# Reshaping a minibinder against a PIN domain

A loop proline, its side chain closed into a ring with its own backbone, is the landmark of this site on a PIN domain-containing protein from Pseudomonadota.

Target: MRVLLDTHVLLWTLADDQKLSGKARQLINNAAEVYVSAATFWEMAIKVSIGKLSVDLEEIREYCVESGFIELPVSSEHAIAVKDLEPHHRDPFDRLIVATAMTEPMKLLTADPIVAKYTSLAILI

Starting binder, 74 residues: SPRLRRIRELKEIRARAQERLAASGSRSRSAKYRRVIRVAERAIAAFERASDDEPGGEPNDDVVEHVRQRLNAI

Co-folded model of the target and the binder:
Amino acid sequence: MRVLLDTHVLLWTLADDQKLSGKARQLINNAAEVYVSAATFWEMAIKVSIGKLSVDLEEIREYCVESGFIELPVSSEHAIAVKDLEPHHRDPFDRLIVATAMTEPMKLLTADPIVAKYTSLAILI
Amino acid sequence: SPRLRRIRELKEIRARAQERLAASGSRSRSAKYRRVIRVAERAIAAFERASDDEPGGEPNDDVVEHVRQRLNAI
């Protein structure tokens, strides 16, 4: 199974956060490949710049490499697929991550029930 | 093998999309069929490099069903 992590799931995984359920940890540990989008780093960079997130992004990127997580570049196919999404919410990063999962295609691990409404590829943890 | 079944089903979906693309007179529909073909090809490639001993069926079956539903929505 190939899985894409959203921003919250990524941060919880790297921090070994208790919010990440034992089932979610097993899914990540047993996945053949775990992906993180370059868009997730862009979202985090905005949050750091406006004071909503306090992390060292270069350290996070290194932790992803050490964990065997694969960075997925953003493609025009990912971006174009956003136009076909139902208007469940406004967050452009969430919409891009959903479109990415549907286009690759791969499962998407998310804690957000709104994100899970877009596609049967979402696993709500 | 569940992996080989998924590859076979994805190849069938791709073939149907290719047939509909060839019959399409609409630029808009043709673009949609080409996108499904690319999505199917990426899924096939991912399953071809996967191991036969990969656990679980349902999450990987969701990928096949997703590609099928995309074709059917056109």

That proline is target Pro105. The binder meets the site with its second and third helices and the loop between them. All structures and binding changes here are computed, and none has been checked by measurement. Each trial modifies the current lead, initially the starting binder, and its swaps are kept only if it comes out ahead.

## Trial 1

What do R42K and A46S in helix 2 do alongside P59K in helix 3?

Prediction: The design comes out behind. Lys42 keeps the salt bridge to target Glu77 and adds one to Glu104, but loses arginine's backbone hydrogen bonds. Ser46 still touches target Arg2, while Lys59 trades target Lys107 for Leu27 and Ile123. No swap can be blamed individually.

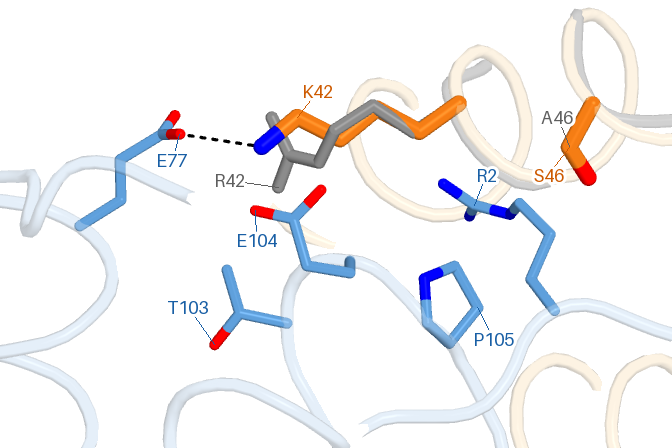
R42K and A46S near target Arg2, Glu77 and Glu104, with old side chains gray, new ones orange and target residues blue. Dashes in these pictures mark polar contacts in a single prediction; only those that persist from model to model count as bonds in the text.

## Trial 2

How does A43V in helix 2 fare?

Prediction: It falls far behind. Ala43 rests against target Pro105, and with valine the binder cannot be placed reliably. There may be little room for a branched side chain.

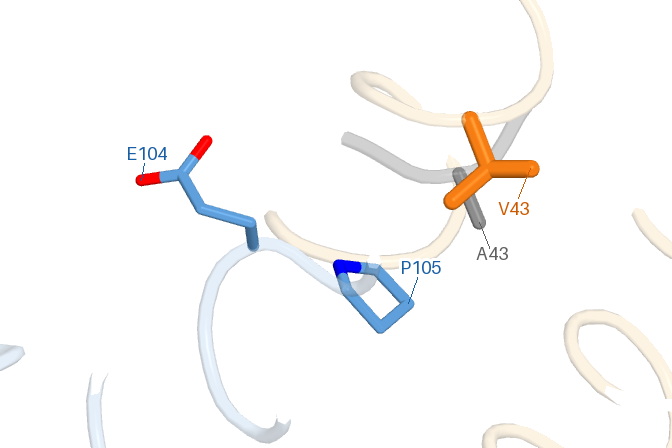
A43V beside target Glu104 and Pro105.

## Trial 3

What follows from A46Y in helix 2?

Prediction: The effect is positive, and Tyr46 joins the current lead. Alanine touched only target Arg2, whereas tyrosine also reaches Met1 and Glu33. Its broad ring probably covers surface that a methyl group leaves exposed.

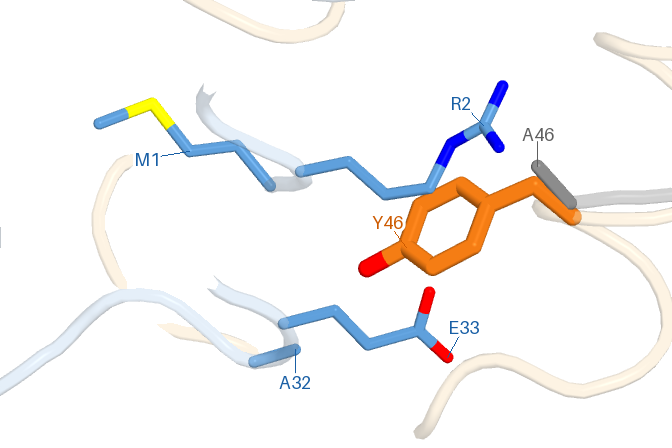
A46Y with target Met1, Arg2 and Glu33.

## Trial 4

What does P59Y do in helix 3?

Prediction: It comes out ahead and is kept. Tyr59 retains proline's contacts with target Met1 and Lys107 and adds Leu27 and Ile123. This largely hydrophobic patch seems to suit an aromatic ring.

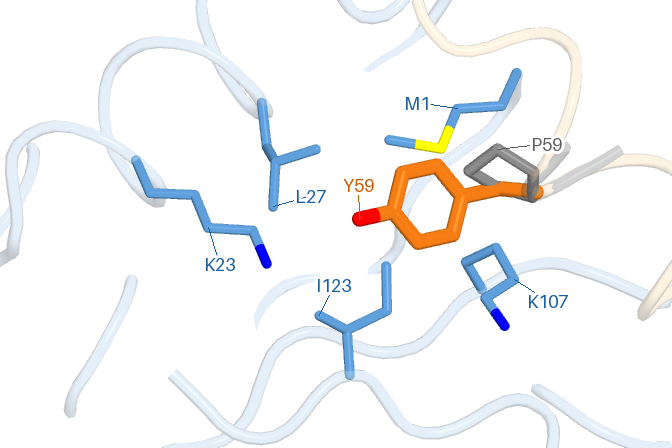
P59Y among target Met1, Leu27, Lys107 and Ile123.

## Trial 5

How does Y46R in helix 2 compare?

Prediction: The effect is strongly negative. Arginine gains a hydrogen bond to target Tyr35 and a salt bridge to Glu104, but gives up Met1 and Glu33 and brings positive charge close to Arg2. Lost packing and repulsion plausibly outweigh the gains.

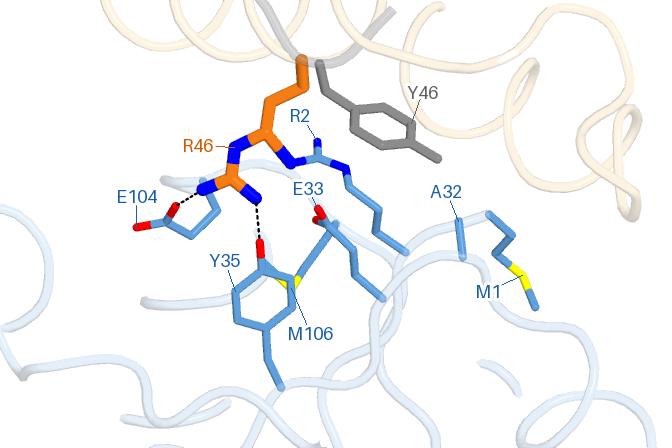
Y46R near target Met1, Arg2, Tyr35 and Glu104.

## Trial 6

What happens with R42K alone?

Prediction: It finishes about level, so Arg42 stays. Lysine forms salt bridges with target Glu77 and Glu104, perhaps compensating for the lost hydrogen bonds to the backbone of Thr103 and Glu104. This hints that the other swaps contributed to the setback in trial 1.

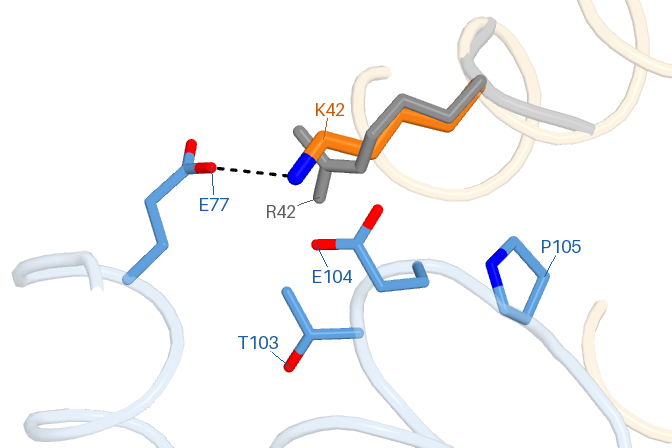
R42K with target Glu77, Thr103 and Glu104.

## Trial 7

What comes of E54D in the loop plus G57A and H66F in helix 3?

Prediction: The effect is neutral, and none is kept. Asp54 preserves the hydrogen bond to target Met1, and position 57 still has no lasting contact. Phe66 loses histidine's hydrogen bond to target Met102 but adds packing against Pro105, possibly an even trade.

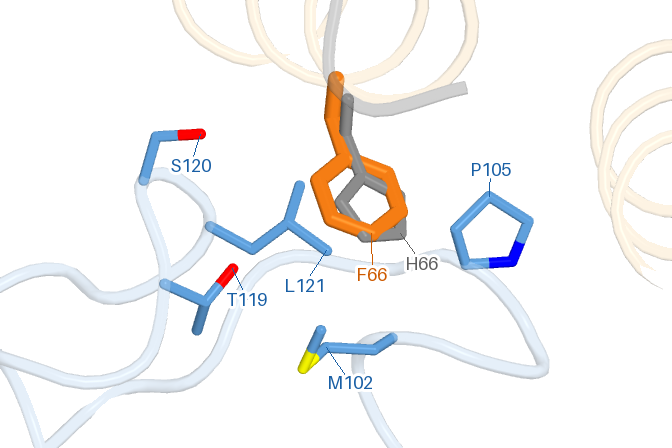
H66F near target Met102, Pro105 and Leu121.

## Trial 8

How do R35A and V39T in helix 2 fare with G56N in the loop?

Prediction: Together they come out ahead and enter the current lead. Ala35 removes a positive charge near target Lys83. Thr39, similar to valine in shape, stays against target Pro105 while its hydroxyl bonds to the Thr103 backbone. Asn56 reaches target Leu27. Any of these could contribute.

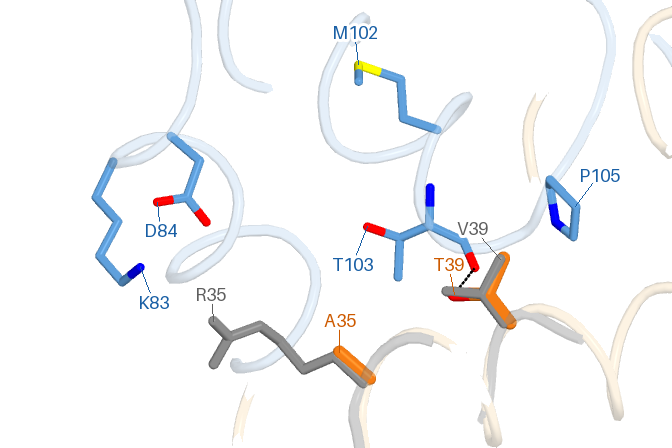
V39T and R35A with target Lys83, Thr103 and Pro105.

## Trial 9

What does P55F do in the loop?

Prediction: The design drops far behind. Proline touched target Asn30, but phenylalanine finds no steady partner. Binder Glu54, Asn56 and Asn60 also lose contacts, suggesting that proline's rigidity holds this stretch in shape.

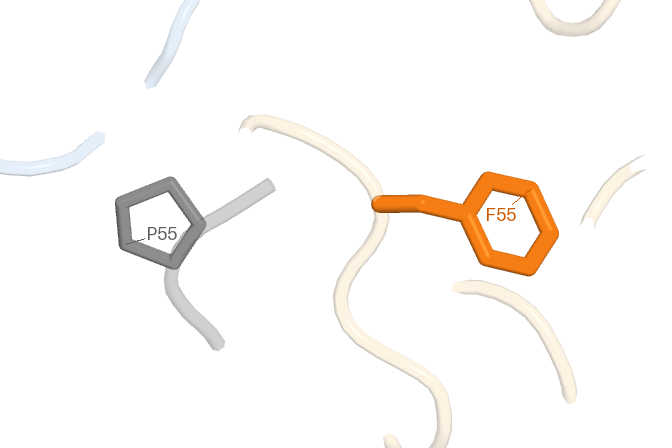
P55F, with the old binder laid onto the new pose and no target residue near enough to draw.

## Trial 10

What is the effect of R38M, T39L and A43L in helix 2?

Prediction: It is strongly negative. Met38 forfeits the salt bridge to target Glu77, and Leu39 the hydrogen bond to target Thr103. Both leucines touch target Pro105, yet binder Arg42 loses contacts, as though added bulk displaced the helix.

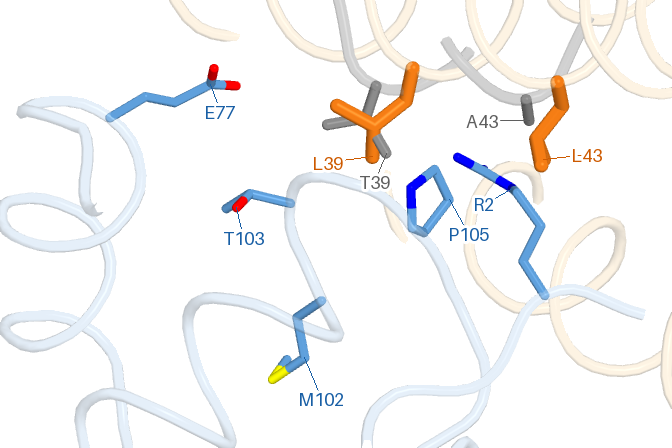
T39L and A43L around target Thr103 and Pro105.

## Trial 11

What if R42E reverses a charge in helix 2?

Prediction: The variant lands far behind, with no dependable model of the complex. Arginine paired with target Glu77 and lay against Glu104, and both would likely repel a glutamate.

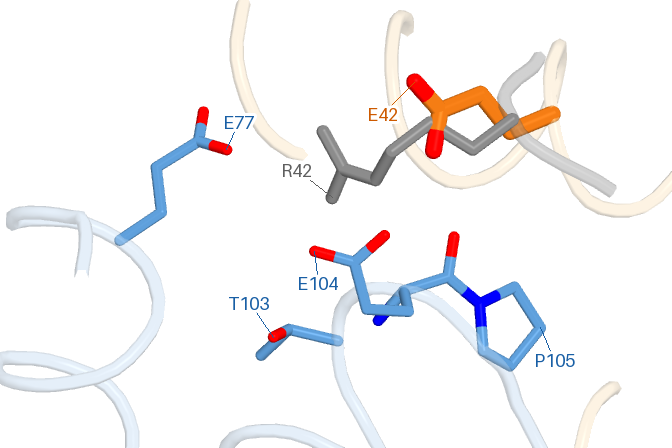
R42E near target Glu77 and Glu104.

## Trial 12

How does R70Q in helix 3 fare?

Prediction: Little changes, and Arg70 stays. Glutamine loses the hydrogen bond to the backbone of target Met102, so that bond appears to contribute little.

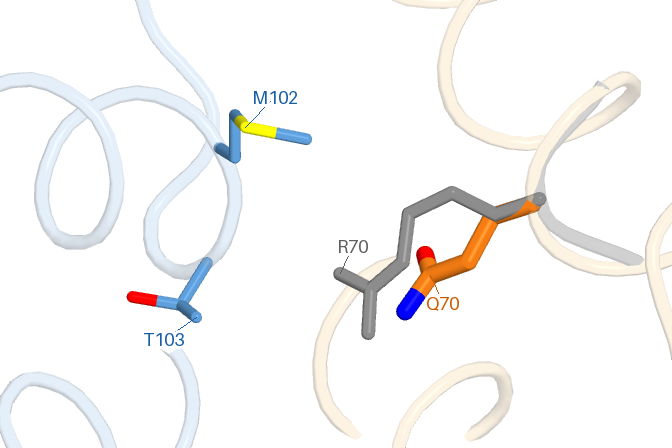
R70Q beside target Met102 and Thr103.

## Trial 13

What follows from T39A in helix 2?

Prediction: The result is roughly a tie, and Thr39 remains. Alanine loses the hydrogen bond to target Thr103 and only grazes Pro105, which binder His66 now touches. That bond alone therefore seems unlikely to explain trial 8.

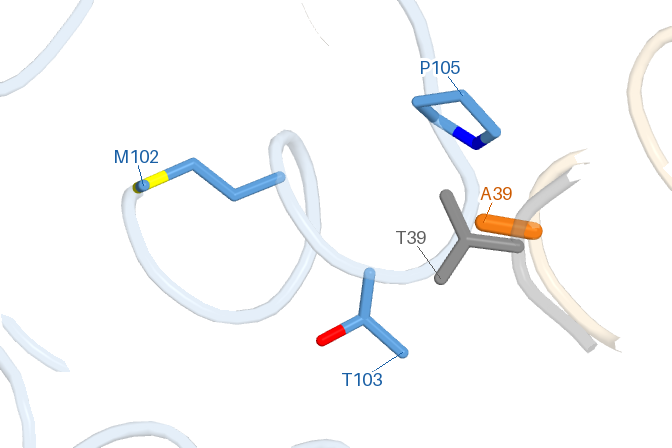
T39A with target Thr103 and Pro105.

## Trial 14

What do R42H, Y46K and R49K do together in helix 2?

Prediction: They come out far behind. His42 keeps a hydrogen bond to target Thr103 but loses Glu77 and Glu104. Lys46 replaces the ring with positive charge beside target Arg2, and Lys49 loses the salt bridge to target Glu33. The costs cannot be separated.

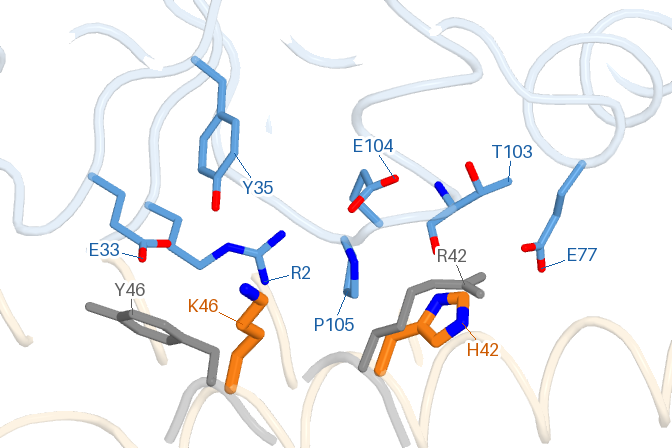
R42H and Y46K near target Arg2, Glu33, Glu77 and Thr103.

## Trial 15

How does R42Y in helix 2 compare?

Prediction: The effect is large and negative, and the binder's placement becomes uncertain. A neutral, rigid ring presumably cannot replace arginine's pairing with target Glu77.

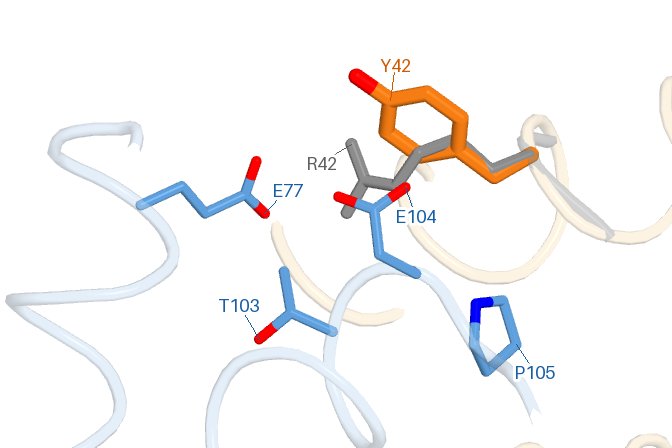
R42Y laid onto the earlier design's pose, near target Glu77 and Glu104.

## Trial 16

What does R49L do in helix 2?

Prediction: It comes out behind. Leucine removes a like charge near target Arg2, but also the salt bridge to Glu33, and binder Tyr46 loses its contact with that glutamate. The pairing seems worth the nearby repulsion.

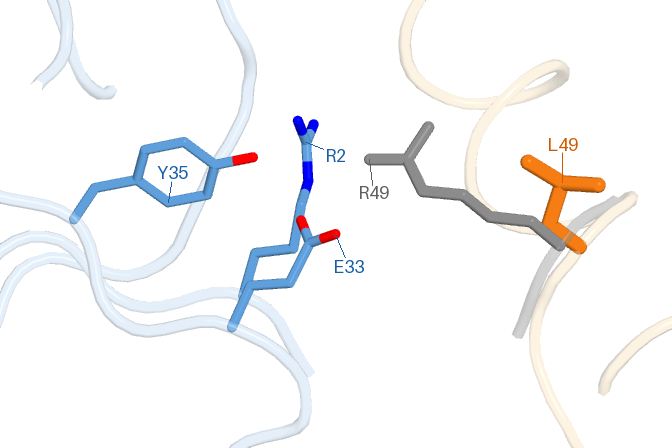
R49L with target Arg2, Glu33 and Tyr35.

## Trial 17

What comes of R38H and T39K in helix 2 with V63L in helix 3?

Prediction: The combination trails far behind. The original residues met target Glu77, Thr103 and Pro105. The variant has no trustworthy placement, so its contacts cannot explain the result.

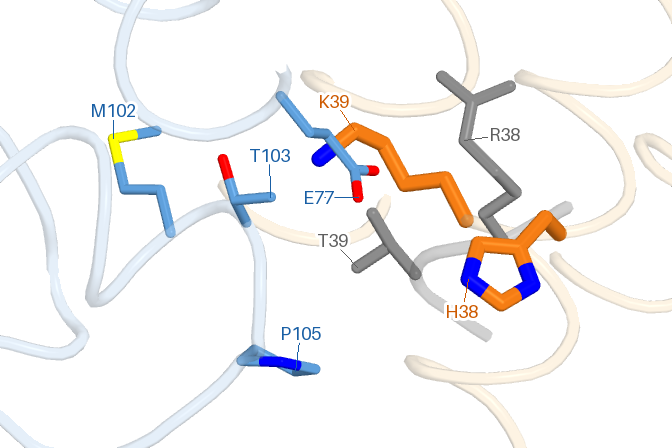
T39K and R38H near target Glu77, Thr103 and Pro105.

## Trial 18

How does A43V fare on the current lead?

Prediction: The effect is negative, though less so than in trial 2. Valine still touches target Pro105, but binder Thr39 and Arg42 lose contacts with target Thr103, and binder Arg38 loses packing against target Glu77. The extra bulk probably nudges helix 2 aside.

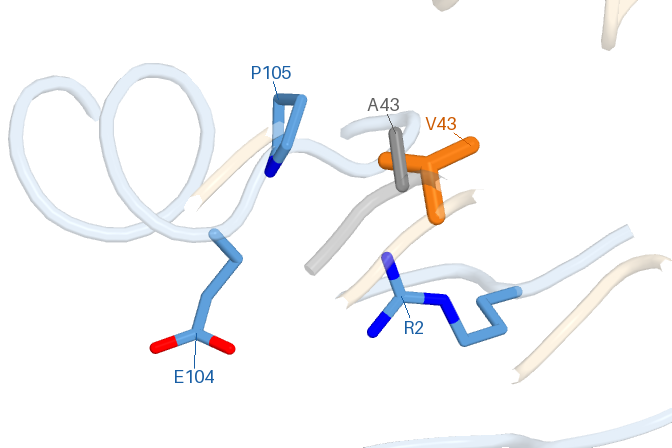
A43V beside target Arg2, Glu104 and Pro105.

## The resulting design

The best design is the one from trial 8, carrying R35A, V39T, A46Y, G56N and P59Y. It comes out far ahead of the start in the prediction, and its interface is modelled with confidence.

Final binder: SPRLRRIRELKEIRARAQERLAASGSRSRSAKYRAVIRTAERAIAYFERASDDEPNGEYNDDVVEHVRQRLNAI

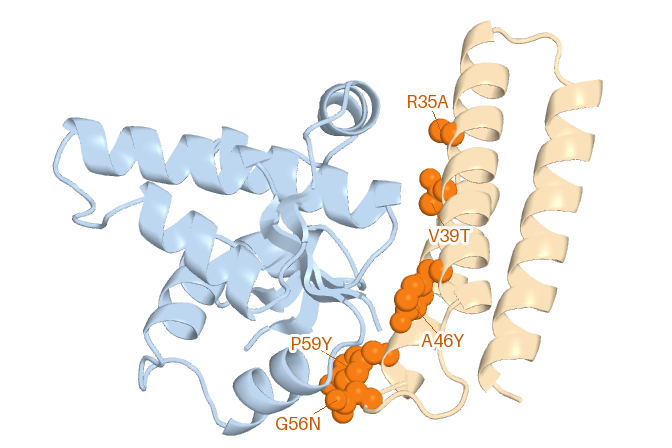
The final complex, with the target pale blue, the binder pale orange and the changed side chains as orange spheres.

## What this target wants

The predictions favor tyrosines at binder positions 46 and 59, both touching target Met1, with the first extending over target Arg2 and Glu33 and the second over target Leu27, Lys107 and Ile123.

They also favor positive charge facing the target's glutamates. Binder position 42 accepts arginine or lysine beside target Glu77, but fares poorly as glutamate or tyrosine. Arginine suits position 49, opposite target Glu33. Binder Arg38 also pairs with target Glu77, though it is never swapped alone.

Against target Pro105, the preference is for alanine at binder position 43, while position 39 takes threonine or alanine. In the binder's loop, proline is favored at 55. The predictions advise against a bulky aromatic in that proline's place, extra bulk at 43, and positive charge at 46 beside target Arg2.